The target is a cupin domain-containing protein from Streptomyces.

Target sequence: MTITQTDTTRAGFTVVTPEDLEREYPAVPLYEGITAYPVAWTDPVNGERLPREAFVRFEPGAGYPEQDVHADSSETVLVLLGLLEDENGSYTPGTRIEGARGSFHTPRSSTGCLLYVTFPDR

Starting binder, a nanobody, with each chain numbered sequentially: EVQLVESGGGLVQAGGFLRLSCELRGSGFIWHFIAWFRQAPGKEREFVAGMRASAEYAEFVKGRFTISRDNAKSTVYLQMSSLKPEDTAIYFCARPGTLEPSTRAEDYAYWGRGTQVTVSS

Predicted starting complex, target first:
Amino acid sequence: MTITQTDTTRAGFTVVTPEDLEREYPAVPLYEGITAYPVAWTDPVNGERLPREAFVRFEPGAGYPEQDVHADSSETVLVLLGLLEDENGSYTPGTRIEGARGSFHTPRSSTGCLLYVTFPDR
Amino acid sequence: EVQLVESGGGLVQAGGFLRLSCELRGSGFIWHFIAWFRQAPGKEREFVAGMRASAEYAEFVKGRFTISRDNAKSTVYLQMSSLKPEDTAIYFCARPGTLEPSTRAEDYAYWGRGTQVTVSS
Repeated sequence: MTITQTDTTRAGFTVVTPEDLEREYPAVPLYEGITAYPVAWTDPVNGERLPREAFVRFEPGAGYPEQDVHADSSETVLVLLGLLEDENGSYTPGTRIEGARGSFHTPRSSTGCLLYVTFPDR
Repeated sequence: EVQLVESGGGLVQAGGFLRLSCELRGSGFIWHFIAWFRQAPGKEREFVAGMRASAEYAEFVKGRFTISRDNAKSTVYLQMSSLKPEDTAIYFCARPGTLEPSTRAEDYAYWGRGTQVTVSS
């Protein structure tokens, strides 16, 4: 674990609250009401990087308008705040969900939620 | 390899409609802003429309074109209606070199081969 100190933090920690995500990380809107905040990236392939890890925020009532098919990579989701819902159930904070490559679901959130998503195959 | 494959161009009468398709081959479709540009003979490429979460349109579109996407097919569509002879151009699908959206052609790193749209009076 690497601890980094900045002029404003003094202790070598950088702390980001959910309210500060847009200030600390670039926002990447994926769908209406669903925004990703990439925090880790793949190594470049042909000069291209893709997010390997990101926070994902759903506004209350937001959902994917179509099935989310994990064709490119498996993904791992940790629910941090709020409720994540799909055809298979409802997931509260602390729940870890792994979607294998080729799996699919239609995620939504009635309450709004914050997720931490990783792409282990990248 | 990142590839953009356009289809759907052709000859159409003024007032008609046409649907262009752009398939993104490669990884990470949902992360990328995908745009259509057009180029008439002797002119510069100009932004037409682009999309990721929401759509952006050039002012000359005036509600005549609608962009949409189908993430399962990694495809972006441009539905063109009320076509005019001045819409005649090669239409290119393009993707920026970063995740930042742009309406400027110089910010785009990946380009399709283009599809000809010809609107006759």

Every structure and binding effect described here was computed, not measured in a laboratory.

In the first candidate, the mutations were tryptophan 31 to leucine and tyrosine 110 to lysine. The binder's Trp31, in its first variable loop (CDR1), packed against the target's Val28, Leu30, Ala36, Pro51 and Phe119. The binder's Tyr110, in the third loop (CDR3), hydrogen-bonded to the target's Glu48 and packed on it. What the pair did to predicted binding was weaken it, by a large margin, so the starting design stayed the running best. The variant could not be placed reliably on the target, so its new contacts are unknown. Leucine's smaller nonpolar surface may have filled the greasy patch under Trp31 less well.

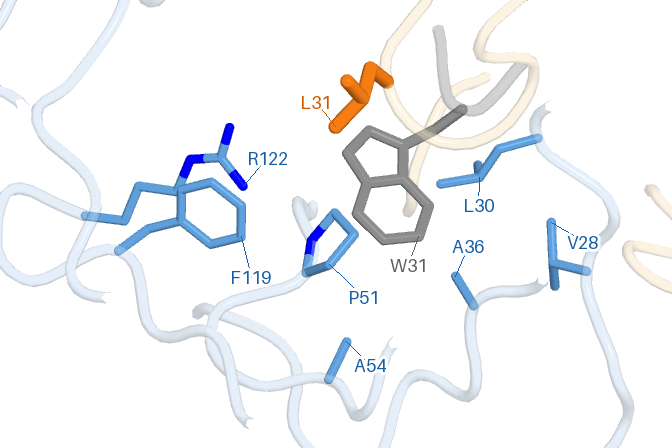
Tryptophan 31 to leucine, with the old side chain gray, the new one orange, and target residues including Val28, Leu30, Ala36, Pro51 and Phe119 blue. Each close-up shows one of several predicted models, with close polar atoms joined by dashes; only those that persist from model to model count as bonds in the text.

The second candidate carried glycine 28 to asparagine, phenylalanine 29 to alanine and leucine 99 to glycine. In CDR1, the binder's Gly28 made a backbone hydrogen bond to the target's Asp72, while Phe29 had no lasting contact. In CDR3, Leu99 packed on the target's Trp41. After these mutations, the predicted affinity for the target was much lower, and the running best did not change. Again the pose was too uncertain to read. Glycine has no side chain with which to replace leucine's nonpolar contact, which may be part of the reason.

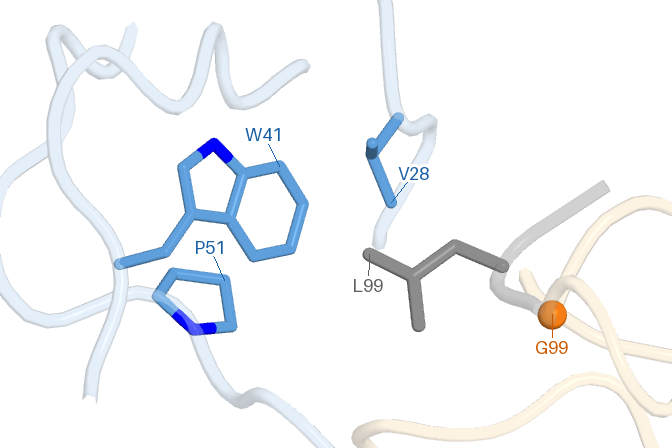
Leucine 99 to glycine, laid onto the earlier design's pose, with target residues Val28, Trp41 and Pro51.

Next came serine 27 to tyrosine, arginine 52 to threonine and glycine 97 to leucine. The binder's Ser27 (CDR1) only grazed the target's Leu50 and Asp72, and Gly97 (CDR3) only grazed Glu48. Arg52, in the second loop (CDR2), did more: it packed on the target's Val28 and Pro29, and its side chain hydrogen-bonded to the backbone of Pro29. With all three mutations in place, binding was predicted to be far weaker than for the running best, which was kept. No dependable contacts emerged for the new residues. Threonine is much shorter than arginine and may not have spanned the same contacts.

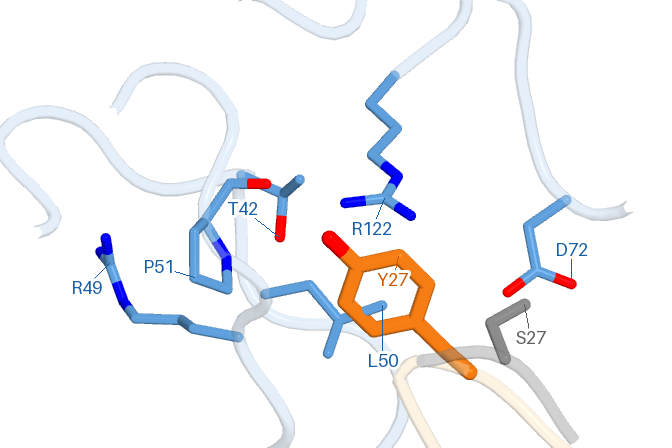
Serine 27 to tyrosine, laid onto the earlier design's pose, with target residues including Leu50, Pro51 and Asp72.

Another candidate combined alanine 53 to tyrosine with tyrosine 110 to lysine. The binder's Ala53, in CDR2, packed on the target's Pro29, Leu30 and Tyr31; Tyr110 held its contacts with Glu48. Modeling suggested that, upon these mutations, the binder lost a great deal of affinity for the target, and the running best stood. The model did not settle on a trustworthy arrangement. One plausible cause is tyrosine's bulk in a spot where small alanine already sat against the target.

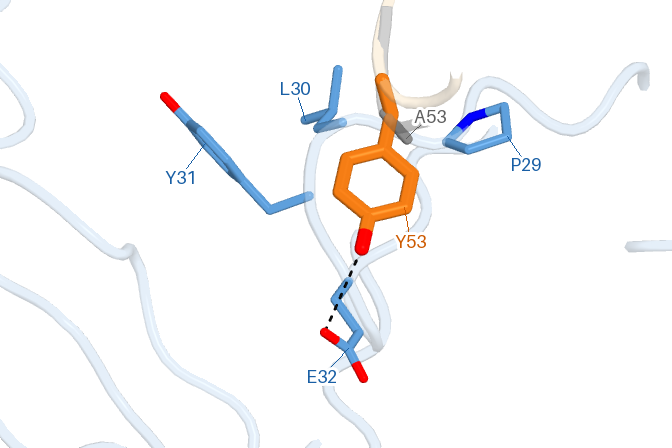
Alanine 53 to tyrosine, with target residues Pro29, Leu30, Tyr31 and Glu32.

The following candidate had glycine 28 to lysine and tyrosine 110 to alanine. At this point Gly28 still offered its backbone hydrogen bond to the target's Asp72, and Tyr110 still engaged Glu48. The predicted effect of the two mutations on binding was strongly negative, so neither was carried forward. The new contacts could not be determined. Alanine lacks both the ring and the hydroxyl of tyrosine, so it could not have reproduced the side-chain contacts with Glu48.

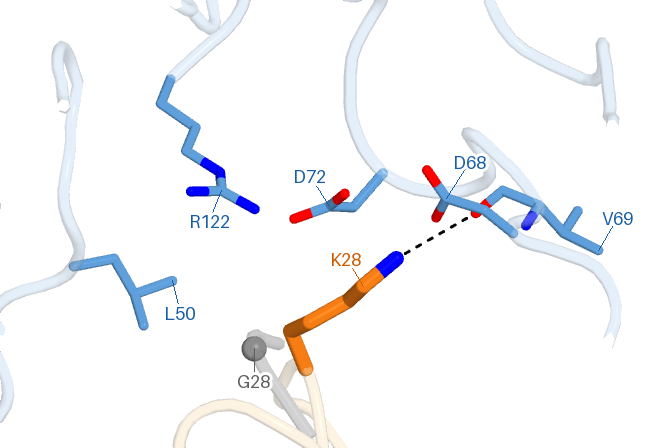
Glycine 28 to lysine, with target residues including Leu50, Asp68 and Asp72.

Then phenylalanine 29 became isoleucine, isoleucine 30 became lysine and glycine 97 became arginine. Phe29 had no steady partner, Ile30 (CDR1) brushed the target's Leu30 and Tyr31, and Gly97 brushed Glu48. Together, the three mutations were predicted to strengthen binding to the target, and all were carried into a new running best. Lys30 now packed on the target's Leu30, Tyr31 and Tyr64, hydrogen-bonded to Tyr64 and formed a salt bridge with Asp68. Arg97 made only slight contact with Gly47 and Glu48, Ile29 made none, and the binder's Arg69 lost a hydrogen bond to the backbone of Leu30. Lysine's positive charge opposite Asp68 is the likeliest source of the gain, though the mutations were not tested separately.

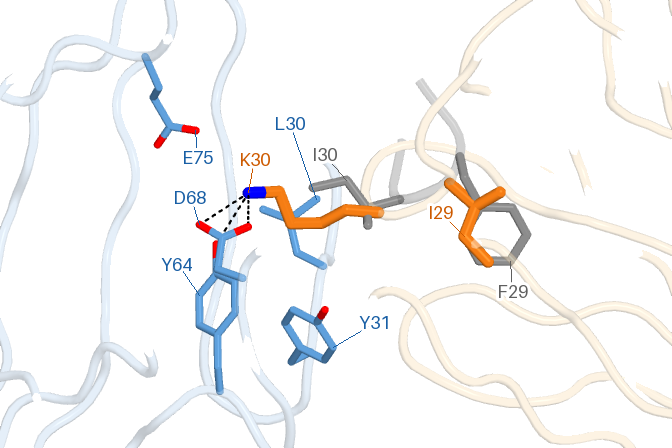
Isoleucine 30 to lysine and phenylalanine 29 to isoleucine, with target residues including Leu30, Tyr31, Tyr64 and Asp68.

From that design, lysine 30 was changed to arginine and arginine 97 to histidine. Lys30 had its new contacts with Tyr64 and Asp68 to lose; Arg97 had only its light touch on Gly47 and Glu48. What this pair did to predicted binding was weaken it, and the running best was retained. Yet Arg30 kept every contact of Lys30 and added a salt bridge with the target's Glu75, while His97 merely grazed Glu48. The contacts at position 30 therefore do not explain the drop.

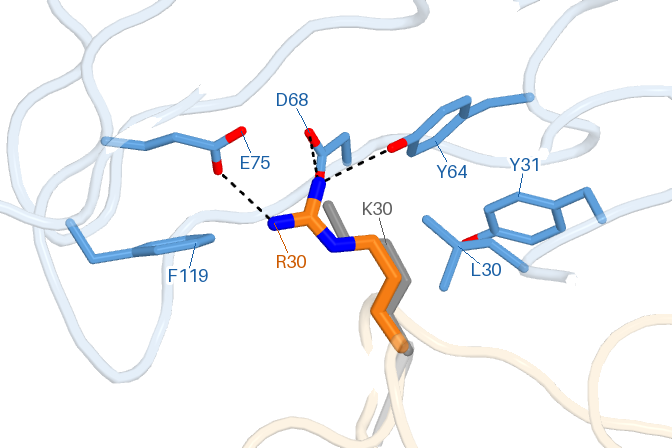
Lysine 30 to arginine, with target residues including Tyr31, Tyr64, Asp68 and Glu75.

The next candidate brought lysine 30 to glutamate, arginine 52 to glutamate and proline 96 to tryptophan. Lys30 was paired with the target's Asp68, Arg52 with Val28 and Pro29, and Pro96 (CDR3) scarcely met Glu48. After these mutations, the predicted affinity was far lower, and the running best held. The binding pose was unreliable. A negative glutamate facing Asp68 would be expected to repel it, where lysine had attracted it.

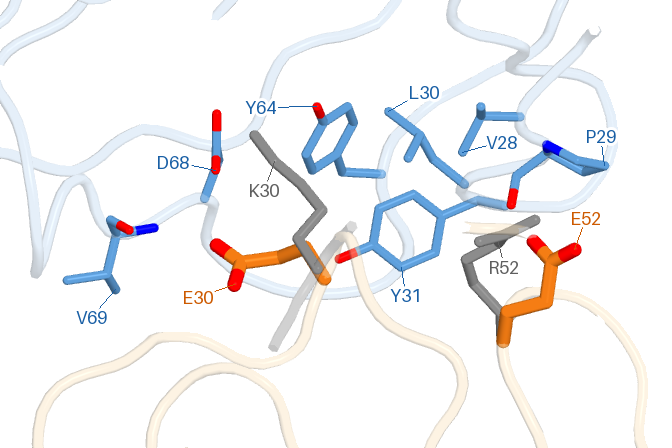
Lysine 30 to glutamate and arginine 52 to glutamate, laid onto the earlier design's pose, with target residues including Val28, Pro29, Tyr64 and Asp68.

Lysine 30 to asparagine was then paired with tyrosine 110 to arginine, affecting the contacts with Tyr64 and Asp68 on one side and Glu48 on the other. With both in place, binding was predicted to be weaker than for the running best, which remained. Asn30 still hydrogen-bonded to Asp68 and packed on it, but no longer reached Tyr64. Arg110 packed on Glu48 and formed a salt bridge with it. Elsewhere, Trp31 gained packing on the target's Ala54 and Val56, while Gly28 lost its hydrogen bond to Asp72. Asparagine's lack of charge may have cost more than the new salt bridge returned.

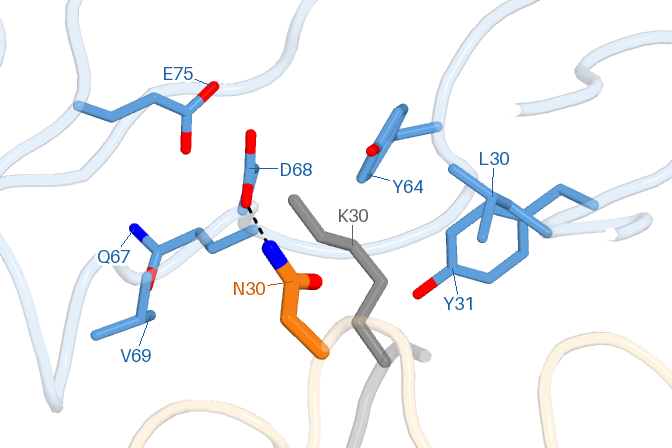
Lysine 30 to asparagine, with target residues including Tyr31, Tyr64 and Asp68.

A further candidate held serine 27 to isoleucine, glycine 28 to alanine and arginine 52 to phenylalanine. Ser27 now grazed only Asp72, Gly28 hydrogen-bonded to Asp72 through its backbone, and Arg52 kept its place at Val28 and Pro29. Modeling suggested that, upon these mutations, the binder lost much of its affinity for the target, leaving the running best as it was. Its new contacts could not be trusted. Phenylalanine can pack, but its side chain cannot hydrogen-bond to the Pro29 backbone as arginine's did.

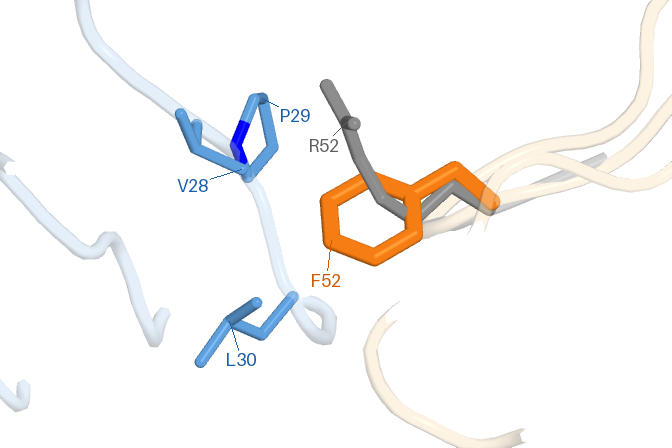
Arginine 52 to phenylalanine, laid onto the earlier design's pose, with target residues Val28, Pro29 and Leu30.

Three mutations followed: arginine 52 to valine, arginine 95 to lysine and tyrosine 110 to leucine. Besides the familiar roles of Arg52 and Tyr110, the binder's Arg95 (CDR3) formed a salt bridge with the target's Glu48. The predicted effect on binding was negative and large, and none was kept. The pose was again unclear. Lysine preserves the positive charge at 95, so the losses of polar side chains at 52 and 110 are the simpler suspects.

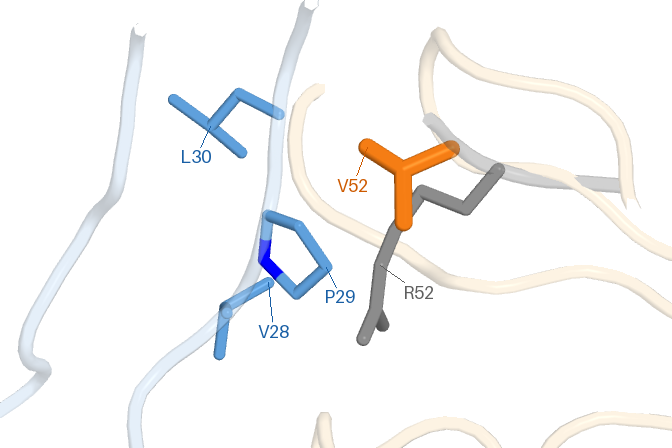
Arginine 52 to valine, with target residues Val28, Pro29 and Leu30.

Lysine 30 to glycine and arginine 52 to leucine came next, touching the Asp68 salt bridge and the Pro29 hydrogen bond. The pair was predicted to weaken binding to the target greatly, and the running best was kept. Here the contacts could be read: Gly30 had no steady contact, and Leu52 packed on Pro29 and Leu30 without a hydrogen bond. Trp31 again gained Ala54 and Val56, but that evidently did not compensate. The loss of both polar interactions probably contributed.

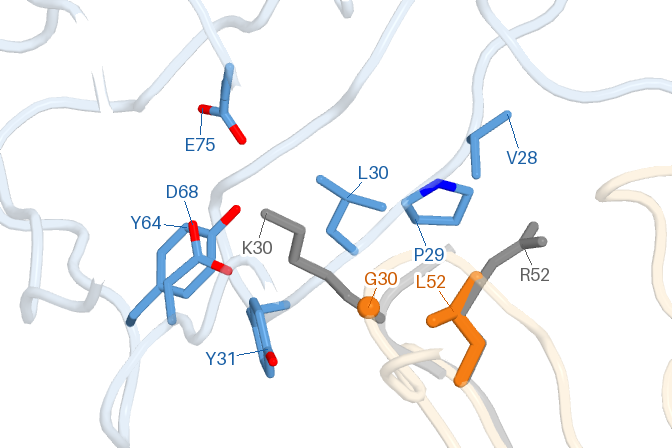
Lysine 30 to glycine and arginine 52 to leucine, with target residues including Val28, Pro29, Tyr64 and Asp68.

In another pairing, alanine 53 went to proline and leucine 99 to isoleucine. Ala53 was packed on Pro29, Leu30 and Tyr31; Leu99, in the running best, packed on the target's Val28, Trp41 and Pro51. What these mutations did to predicted binding was weaken it severely, so the running best carried on. No reliable pose was available. Proline's rigid ring may have disturbed the loop, but the contacts cannot confirm this.

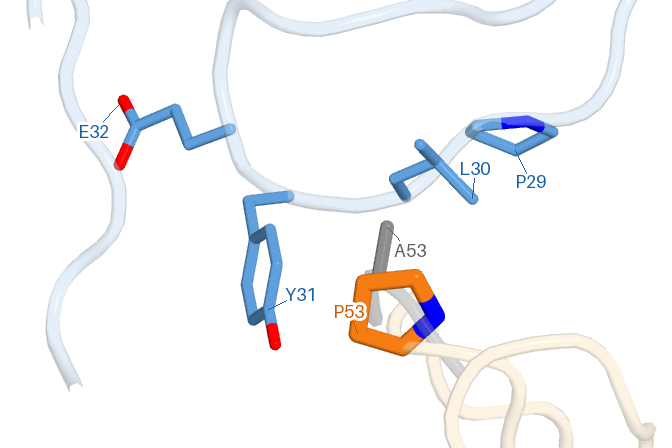
Alanine 53 to proline, with target residues Pro29, Leu30, Tyr31 and Glu32.

Arginine 95 to proline, arginine 97 to leucine and leucine 99 to isoleucine were then combined, all in CDR3. Arg95 held the salt bridge with Glu48, Arg97 lay lightly beside Gly47 and Glu48, and Leu99 covered Val28, Trp41 and Pro51. After these mutations, the predicted affinity was far lower, and the running best was unchanged. The new contacts remained unresolved. Removing two positive charges near the negative Glu48 is a likely part of the cause.

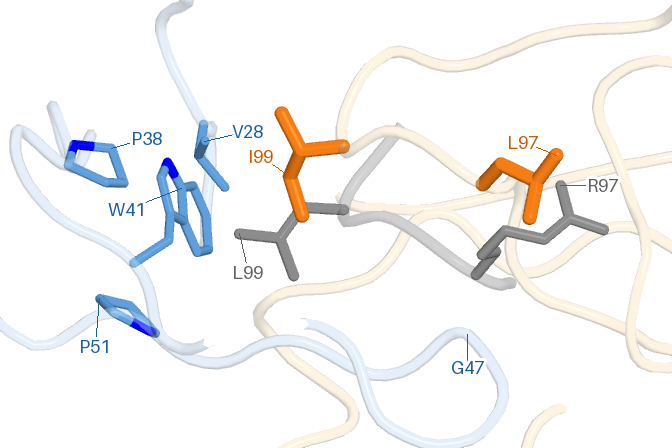
Leucine 99 to isoleucine and arginine 97 to leucine, with target residues including Val28, Trp41, Gly47 and Pro51.

Histidine 32 to tyrosine was joined with tyrosine 108 to phenylalanine. The binder's His32 (CDR1) only skimmed the target's Glu48 and Leu50, and Tyr108 (CDR3) had no steady contact. With both in place, binding was predicted to be stronger than for the running best, and both were carried forward. Tyr32 packed on Leu50, while Phe108 still touched nothing steadily. Arg97 gained a hydrogen bond to the backbone of Asn46 and packing on Glu48, and the binder's Ala72 packed on Glu66. In exchange, Gly28 lost its hydrogen bond to Asp72 and Lys30 its packing on Tyr64. Tyrosine's larger aromatic surface against Leu50 may account for some of the gain.

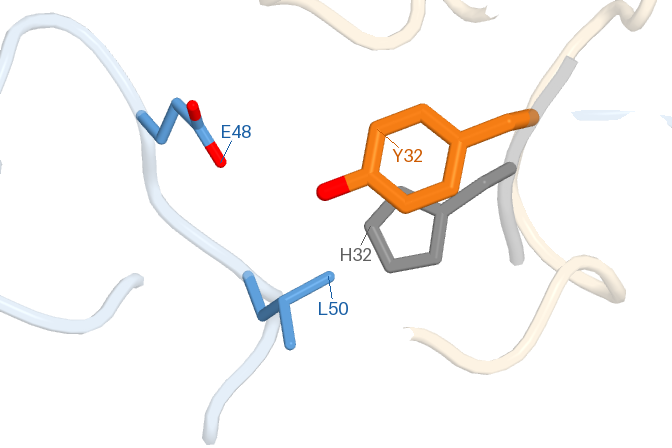
Histidine 32 to tyrosine, with target residues Glu48 and Leu50.

On that background, lysine 30 was changed to valine, tyrosine 32 to alanine and arginine 52 to isoleucine. Lys30 packed on Tyr31 and bridged to Asp68, Tyr32 packed on Leu50, and Arg52 served Val28 and Pro29. Modeling suggested that, upon these mutations, the binder lost affinity for the target by a wide margin. The variant had no dependable pose. Valine carries no charge to pair with Asp68, one probable reason among several.

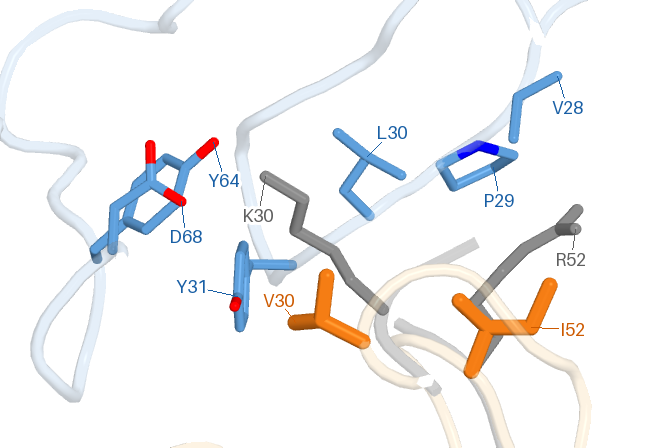
Arginine 52 to isoleucine and lysine 30 to valine, laid onto the earlier design's pose, with target residues including Val28, Pro29, Tyr31 and Asp68.

The overall best was therefore the design with Ile29, Lys30, Tyr32, Arg97 and Phe108, predicted to bind far better than the starting one.

Best binder sequence: EVQLVESGGGLVQAGGFLRLSCELRGSGIKWYFIAWFRQAPGKEREFVAGMRASAEYAEFVKGRFTISRDNAKSTVYLQMSSLKPEDTAIYFCARPRTLEPSTRAEDFAYWGRGTQVTVSS

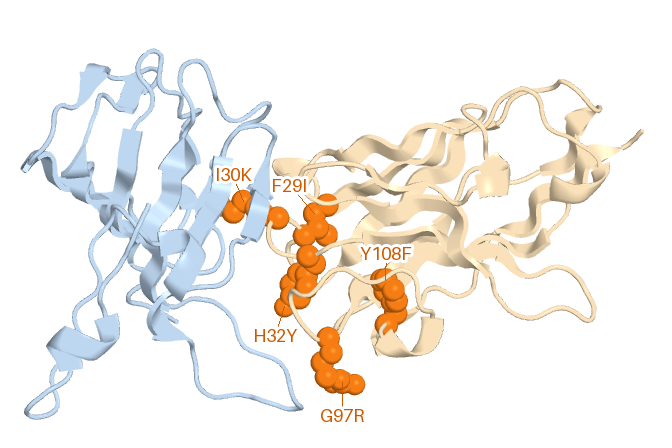
The whole complex, with the target pale blue, the binder pale orange, and side chains that differ from the starting design shown as orange spheres.

Taken together, the predictions favor a binder that sets nonpolar surface against the target's greasy patch and positive charge against its acidic residues. At position 30, lysine suits Asp68; glutamate, asparagine, glycine and valine all came with losses, and so did arginine, despite its good contacts. At 52, arginine is favored for combining packing with a hydrogen bond to Pro29; threonine, glutamate, phenylalanine, valine, leucine and isoleucine all accompanied large losses. Near Glu48, the best design keeps Arg95, Arg97 and Tyr110, and a salt bridge from Arg110 did not rescue its candidate. Trp31, Tyr32 and Leu99 supply nonpolar surface, and Ala53 suggests that a small residue fits beside Pro29 and Tyr31. Gly28 is best left alone, though its hydrogen bond to Asp72 proved dispensable. What to avoid, then, is negative charge facing Asp68, trading Arg52 for a shorter or purely nonpolar residue, and bulk or proline at 53. Since every candidate combined mutations, these remain cautious lessons about positions, not proven effects of single changes.